# Fitting a minibinder to a winged helix domain

The surface we want to cover runs across helices, along a strand edge and out onto a loop, mixing nonpolar patches with lysines and arginines. It belongs to a winged helix DNA-binding domain-containing protein from Actinomycetes.

Here is the target: MTAEQHPVTGLDEVVHQRVRLGILTIAHEARRAEFGYLRTQLDLTAGNLSKHLSVLEAAGLIELEKGYAGKRGRTWITLTPAGDVALAEEVGRLKALIARIETNPEAR

And here is our starting binder, 65 residues long: DELVLFEKDKDLDGNPMLFFKARGLSDDEIEERVEAYVKSQGITKYTMEWFFDGDDRLIQVKYAQ

A model of the two together, with the target as the first chain:
């Protein structure tokens, strides 16, 4: 058996980044998140948010939908099925990391 | 009737990014003015994406140095 990697090495670089993880979790909770809502909730510049959305979209984890409510435009963000899976898997990795710390009192 | 460059940043690979806000312009007018700006800067290969951010139209341009 090859040496088993520490759980942190399995974290998804695309998903784990602080901003992108925040985007995915908020969009998961809201089922459909608006651009302005994400920007204010995560305390981001519009440029920083759009940059991270582009990364997530290129990775196939989100979809963007643009539409109008009367004269006002809206940009909506939803998780794709792949995005749902990627988020759930990253949560699982984080749980494994936490469990390792909590259940190994003899570690020195 | 304005297009304003309000921010510059870099993507994950270090490629430069430009961010514009637009008001009072059609989609075609925005594209024409952004293209004119990037050409004036000597930029020949770039991508453009746009978003609504409240009442603003946000335009993101990325190019290689």
């Amino acid at each position: 058996m090859t040496a088993e990697q520490h759980p942190v090495t399995g974290l998804d670089e695309v998903v784990h980044q602080r901003v992108r993880l925040g985007i995915l979790t908020i969009a998961h909770e809201a089922r459909r998140a608006e651009f302005g809502y994400l920007r204010t909730q995560l305390d981001l510049t519009a440029g920083n948010l759009s940059k991270h959305l582009s990364v997530l979209e290129a990775a196939g984890l989100i979809e963007l939908e643009k539409g109008y409510a009367g004269k006002r435009g809206r940009t909506w963000i939803t998780l794709t099925p792949a995005g749902d899976v990627a988020l759930a898997e990253e949560v699982g990795r984080l749980k494994a990391l936490i469990a390792r710390i909590e259940t190994n009192p003899e570690a020195r | 009737d304005e297009l304003v460059l309000f921010e510059k940043d870099k993507d994950l690979d270090g490629n430069p990014m430009l961010f514009f806000k637009a008001r009072g312009l059609s989609d075609d007018e925005i594209e024409e003015r952004v293209e004119a700006y990037v050409k004036s800067q000597g930029i020949t290969k770039y991508t453009m994406e746009w978003f609504f951010d409240g009442d603003d139209r946000l335009i993101q341009v990325k190019y290689a140095q």

Nobody has measured binding here; every structure and effect is a computed prediction. Each step changes the parent sequence, meaning the best design so far.

## The helical face and the strand edge

We begin with F19V, in the binder's second strand, and the predicted effect is negative. The phenylalanine rests on target G47, whereas valine leaves no reliable placement for the binder. Probably it takes a long side chain to reach a glycine.

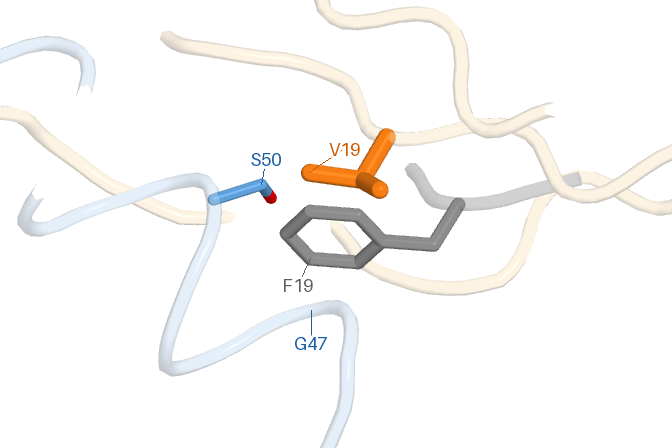
F19V near target G47 and S50, with the old side chain gray, the new one orange and target residues blue. Here and below, any dashes link polar atoms that lie close in one sampled model; some don't hold up in repeat predictions, and the text doesn't count them.

Taken together, E7Y, L12W and F52T are predicted to be roughly neutral, so the parent sequence stays. Binder Y7 gives up a hydrogen bond to target T45, while W12 spreads across target K51, H52 and V55. Binder T52 loses contact with target K66 and Y68 but keeps the backbone bond to T75. Gains and losses may cancel.

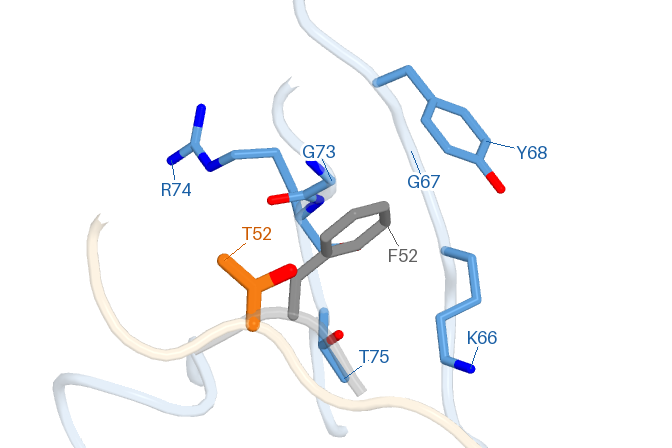
F52T beside target K66, Y68, R74 and T75.

Now take M17E, F52K and Q60N: the predicted effect is strongly negative. The original residues touch target K51, line the target's strand edge and hydrogen-bond to its S50 and S54, respectively. No credible complex emerges, and we cannot apportion blame.

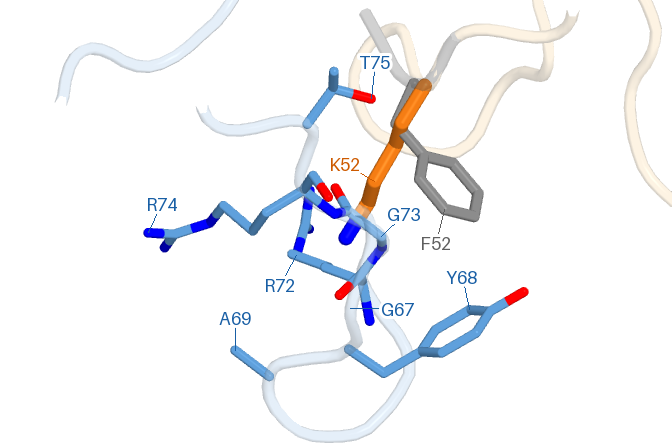
F52K laid onto the earlier pose, near target Y68, R72 and R74.

D9R, in the binder's first strand, has a positive predicted effect. Aspartate forms a salt bridge with target K51; arginine instead lies against target N48, bringing its charge close to that lysine. Perhaps the new contact outweighs the repulsion. We carry D9R forward.

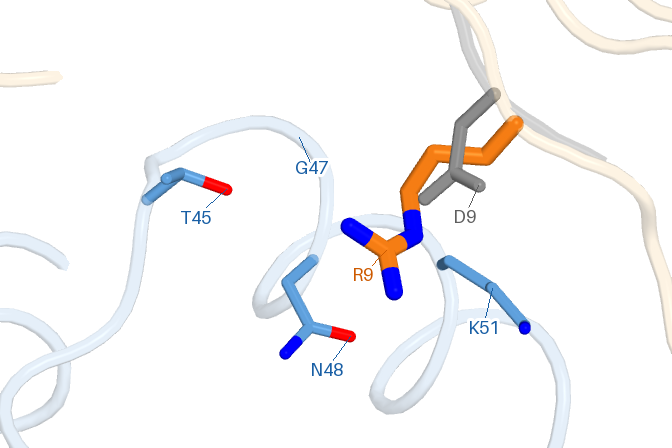
D9R with target N48 and K51.

For F52R, in the third strand, the prediction is strongly negative. We remove a ring that lies among target K66, Y68, G73 and R74, and the binder's position becomes uncertain. In this arrangement, another positive charge may be hard to accommodate.

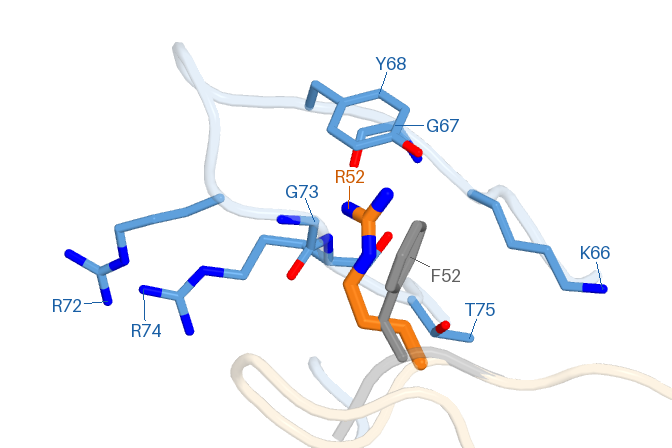
F52R overlaid on the earlier pose, among target K66, Y68 and R74.

Combining M17W, F19Y and F52N gives a large negative predicted effect. The binder's contacts with target K51, G47 and the strand edge are all at stake, and without a dependable structure we cannot separate them.

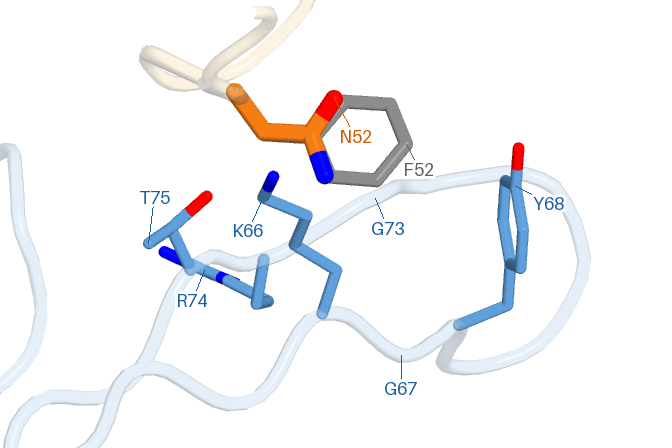
F52N on the earlier pose, facing target K66, Y68 and R74.

Q60K, in the fourth strand, comes out strongly negative. Glutamine hydrogen-bonds to target S50, S54 and the backbone of K51; with lysine, no convincing fit appears. An amide both donates and accepts hydrogen bonds, while lysine only donates, which may be the trouble.

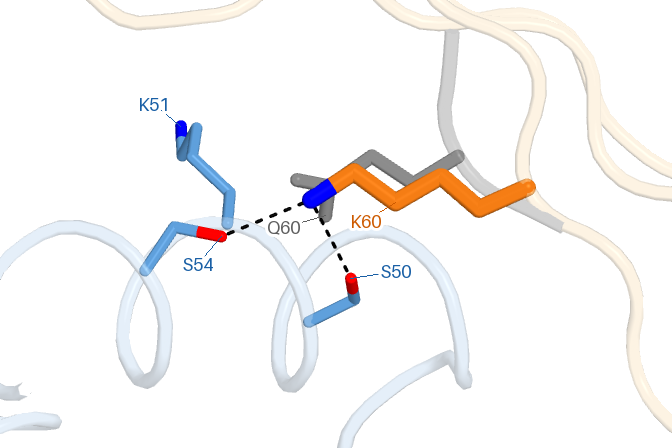
Q60K beside target S50, K51 and S54.

With K10Y, in the first strand, the predicted effect is strongly negative. Binder K10 makes only a backbone hydrogen bond with target K51, so the contacts do not explain why the variant fails to dock reliably.

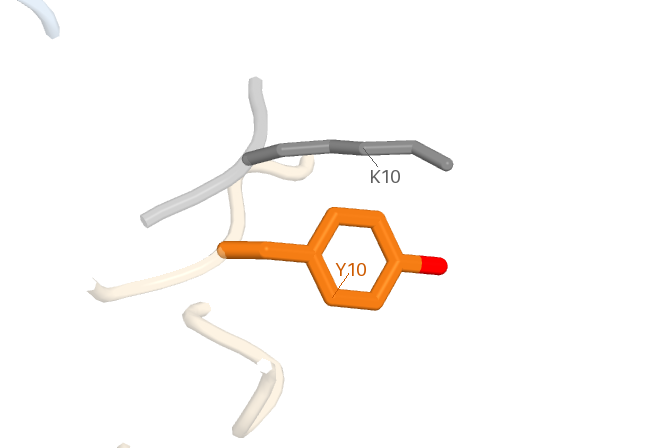
K10Y, with no target residue near enough to draw.

## Around the nonpolar patch

R57P, in the fourth strand, has a large negative predicted effect. Binder R57 has no consistent partner on the target, yet proline leaves the complex undefined. Its rigid backbone might suit this arrangement poorly.

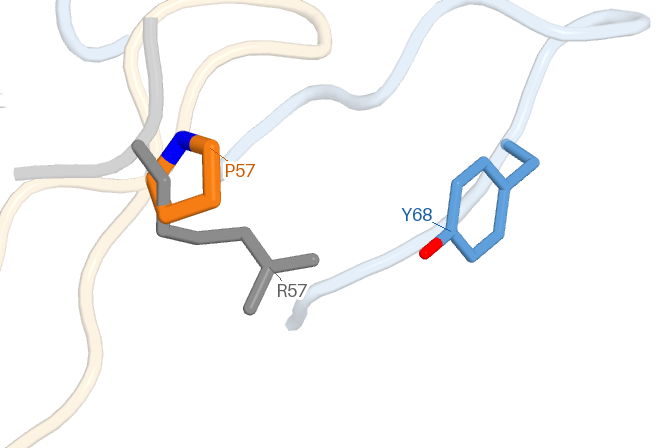
R57P placed on the earlier pose, with target Y68.

Lengthen a third-strand acid with D53E, and the prediction is negative. The salt bridge to target R39 survives, but the side chain moves from target F35 to G36. The binder shifts, and its L12 leaves target V55. The extra carbon seems to matter even with the charge preserved.

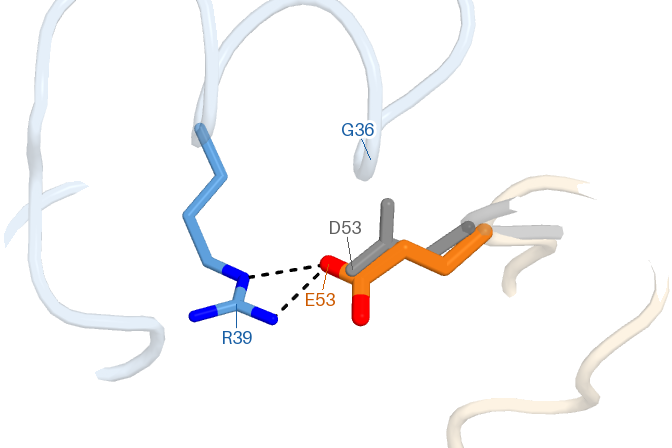
D53E near target G36 and R39, with the old binder laid onto the new pose.

L12Q, M17W and F51Q together prove strongly negative in the prediction. Binder L12 covers target V55, and binder F51 nestles among target F35, S50, L53 and L64. The variant has no trustworthy placement. Making nonpolar contacts polar is a plausible cause, though no change is isolated.

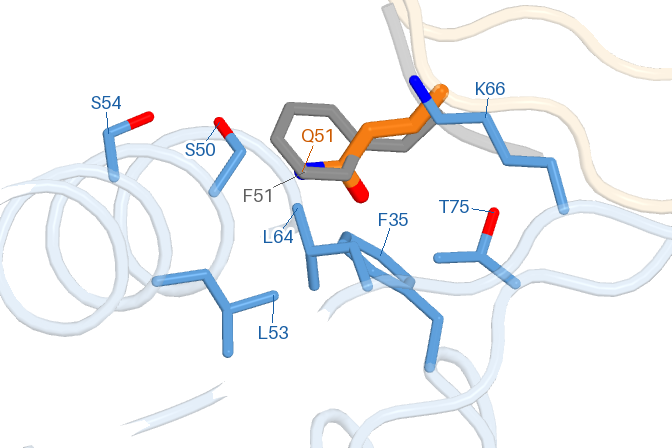
F51Q on the earlier pose, among target F35, L53 and L64.

The predicted effect of D53H is strongly negative. Aspartate touches target F35 and pairs with R39, while histidine yields no settled complex. A bulkier, mostly neutral ring is presumably a poor substitute for a short acid.

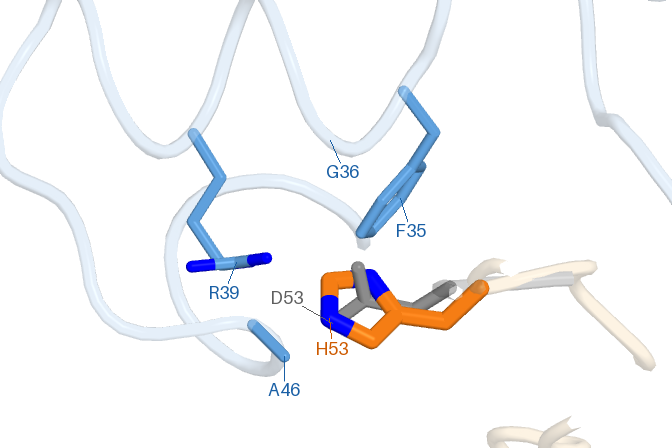
D53H overlaid on the earlier pose, near target F35 and R39.

Next come E7N, F52D and R57K, with a large negative predicted effect. They replace the binder's hydrogen-bond partner for target T45 and its ring along the strand edge. Either loss could matter, but the structure is too uncertain to say.

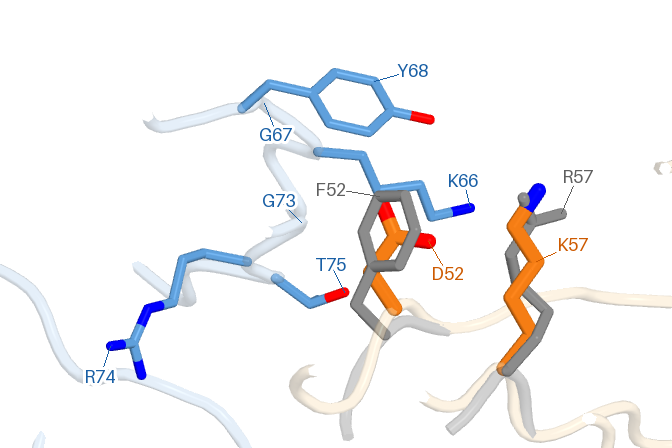
F52D and R57K on the earlier pose, with target K66, Y68 and R74.

F51Y adds a hydroxyl, and the prediction is strongly negative. Phenylalanine sits against target F35, L53 and L64; with tyrosine, the binder finds no clear position. That nonpolar patch probably offers the hydroxyl too little room or no suitable partner.

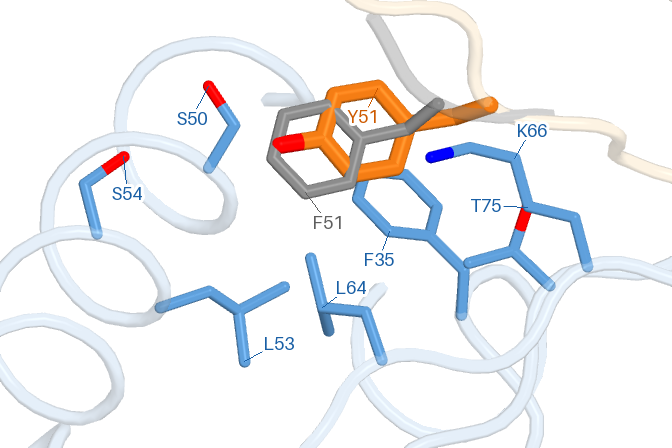
F51Y among target F35, S50, L53 and L64.

## The basic loop and neighbouring helices

We now combine R9D, K10Y and F52R, and the predicted effect is positive. The binder shifts. Its D9 regains the salt bridge to target K51, which its Y10 only grazes. Binder position 52 trades its backbone bond with target T75 for one with G36, while still touching R74.

Remember that K10Y and F52R are each strongly negative alone in the R9 background. The shifted arrangement may be what accommodates them, but no single change earns the credit. All three enter the parent sequence, undoing D9R.

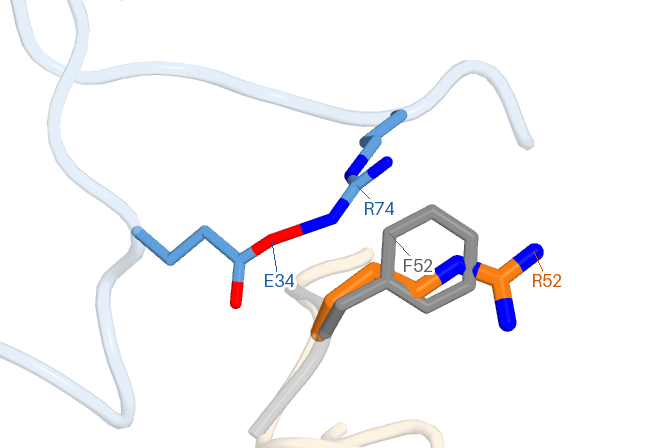
F52R with target E34 and R74, the old binder laid onto the new pose.

From here, R52Y has a strongly negative predicted effect. Tyrosine drops the backbone bond to target G36, returns to T75 and hydrogen-bonds to Y68. Salt bridges from binder D28 to target R72 and binder E49 to target K66 disappear. Arginine seems to support the shifted arrangement.

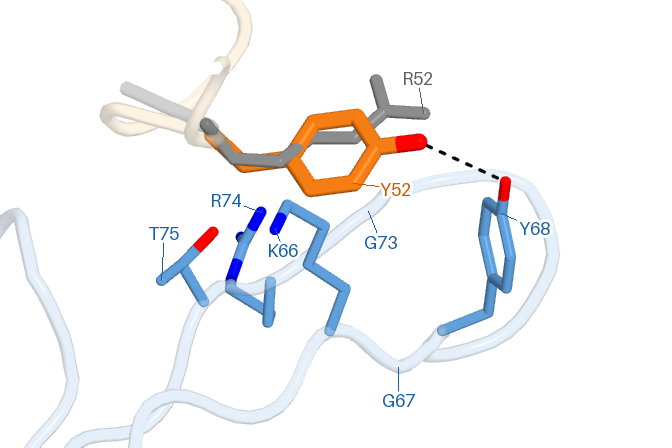
R52Y near target Y68, R74 and T75, the old binder laid onto the new pose.

For D53I, the prediction is strongly negative. Isoleucine still touches target G36 but cannot form aspartate's salt bridge with R39. Alongside the glutamate and histidine results, this suggests that both small size and negative charge count here.

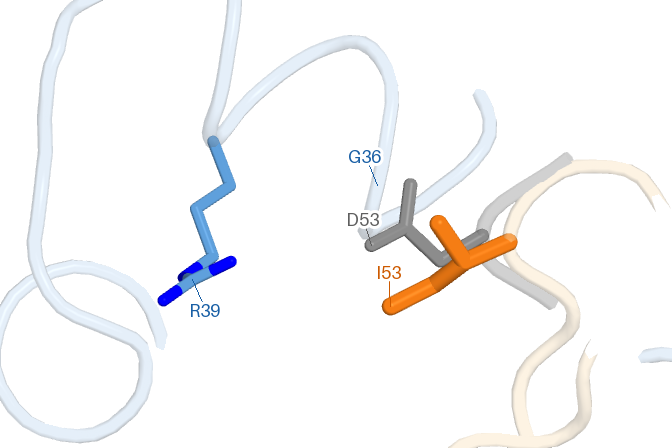
D53I beside target G36 and R39.

E7Q, K21Q and L58W bring a large negative predicted effect. Binder E7 accepts hydrogen bonds from the backbone of target A46 and G47, binder K21 lies near target R39, and binder L58 touches target F35. No reliable complex remains. Weaker hydrogen bonds or crowding might outweigh any relief of repulsion.

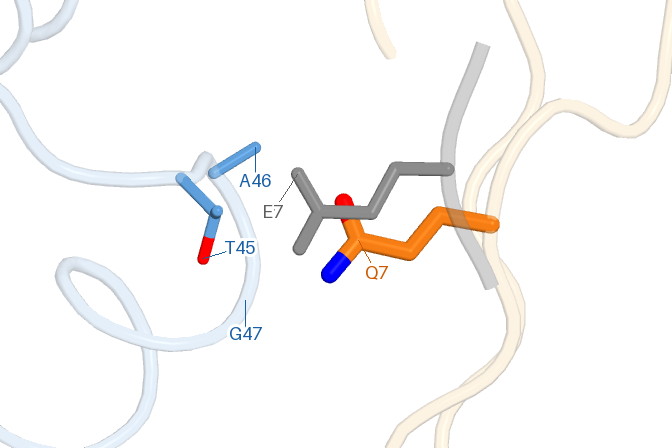
E7Q with target T45, A46 and G47.

Make R57P in this parent sequence, and the predicted effect is strongly positive, so we keep it. Arginine hydrogen-bonds to the backbone of target R72; proline instead leans against target R74, which also gains contact with binder W50 and a salt bridge with binder D27. Binder R52 pairs with target E34, although binder D53 loses its bridge to target R39. The same change is strongly negative earlier, so its value probably depends on how the binder sits.

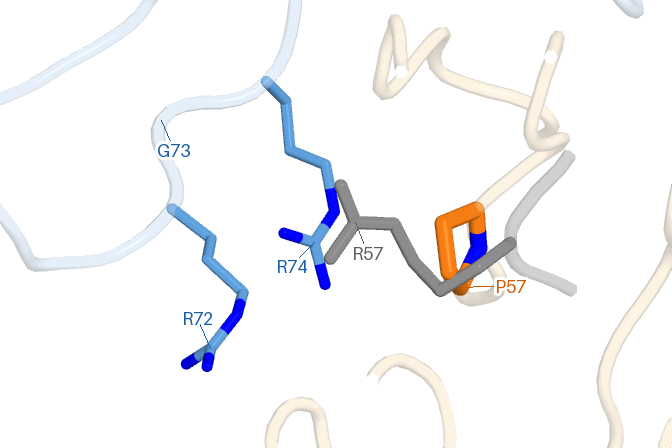
R57P beside target R72, G73 and R74.

## The whole interface

That step gives our best design, predicted to be far better than the start and carrying K10Y, F52R and R57P: DELVLFEKDYDLDGNPMLFFKARGLSDDEIEERVEAYVKSQGITKYTMEWFRDGDDPLIQVKYAQ

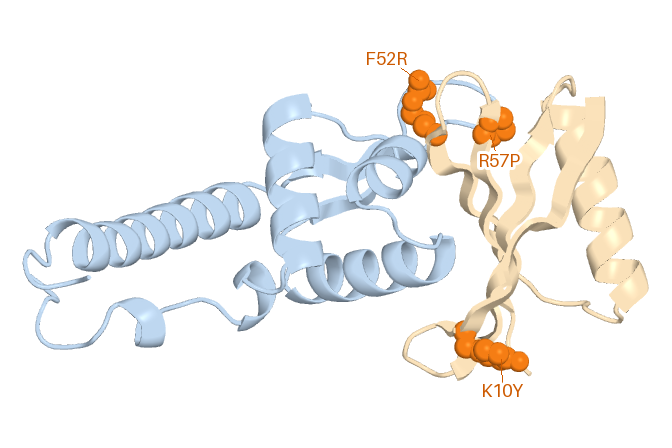
The final complex, with the target pale blue, the binder pale orange and side chains that differ from the start as orange spheres.

So what does this target want? On its helical face, the predictions favor binder F19 over target G47, an unmodified phenylalanine at binder 51 against target F35, and glutamine at binder 60 for target S50. The best design also offers E7 to the target backbone and D9 to target K51, though arginine at 9 is preferred in the earlier background.

Toward the basic loop, they favor binder R52 bonded to target E34, F35 and G36, a short acid at binder 53, and binder P57 against target R74. The binder's helix adds D27, D28 and E31 opposite the loop's positive charges.

The predictions discourage shrinking 19, adding a hydroxyl at 51, enlarging or neutralizing 53, and placing lysine at 60. And they favor R52 and P57 only in the shifted arrangement, so judge each side chain together with the sequence around it.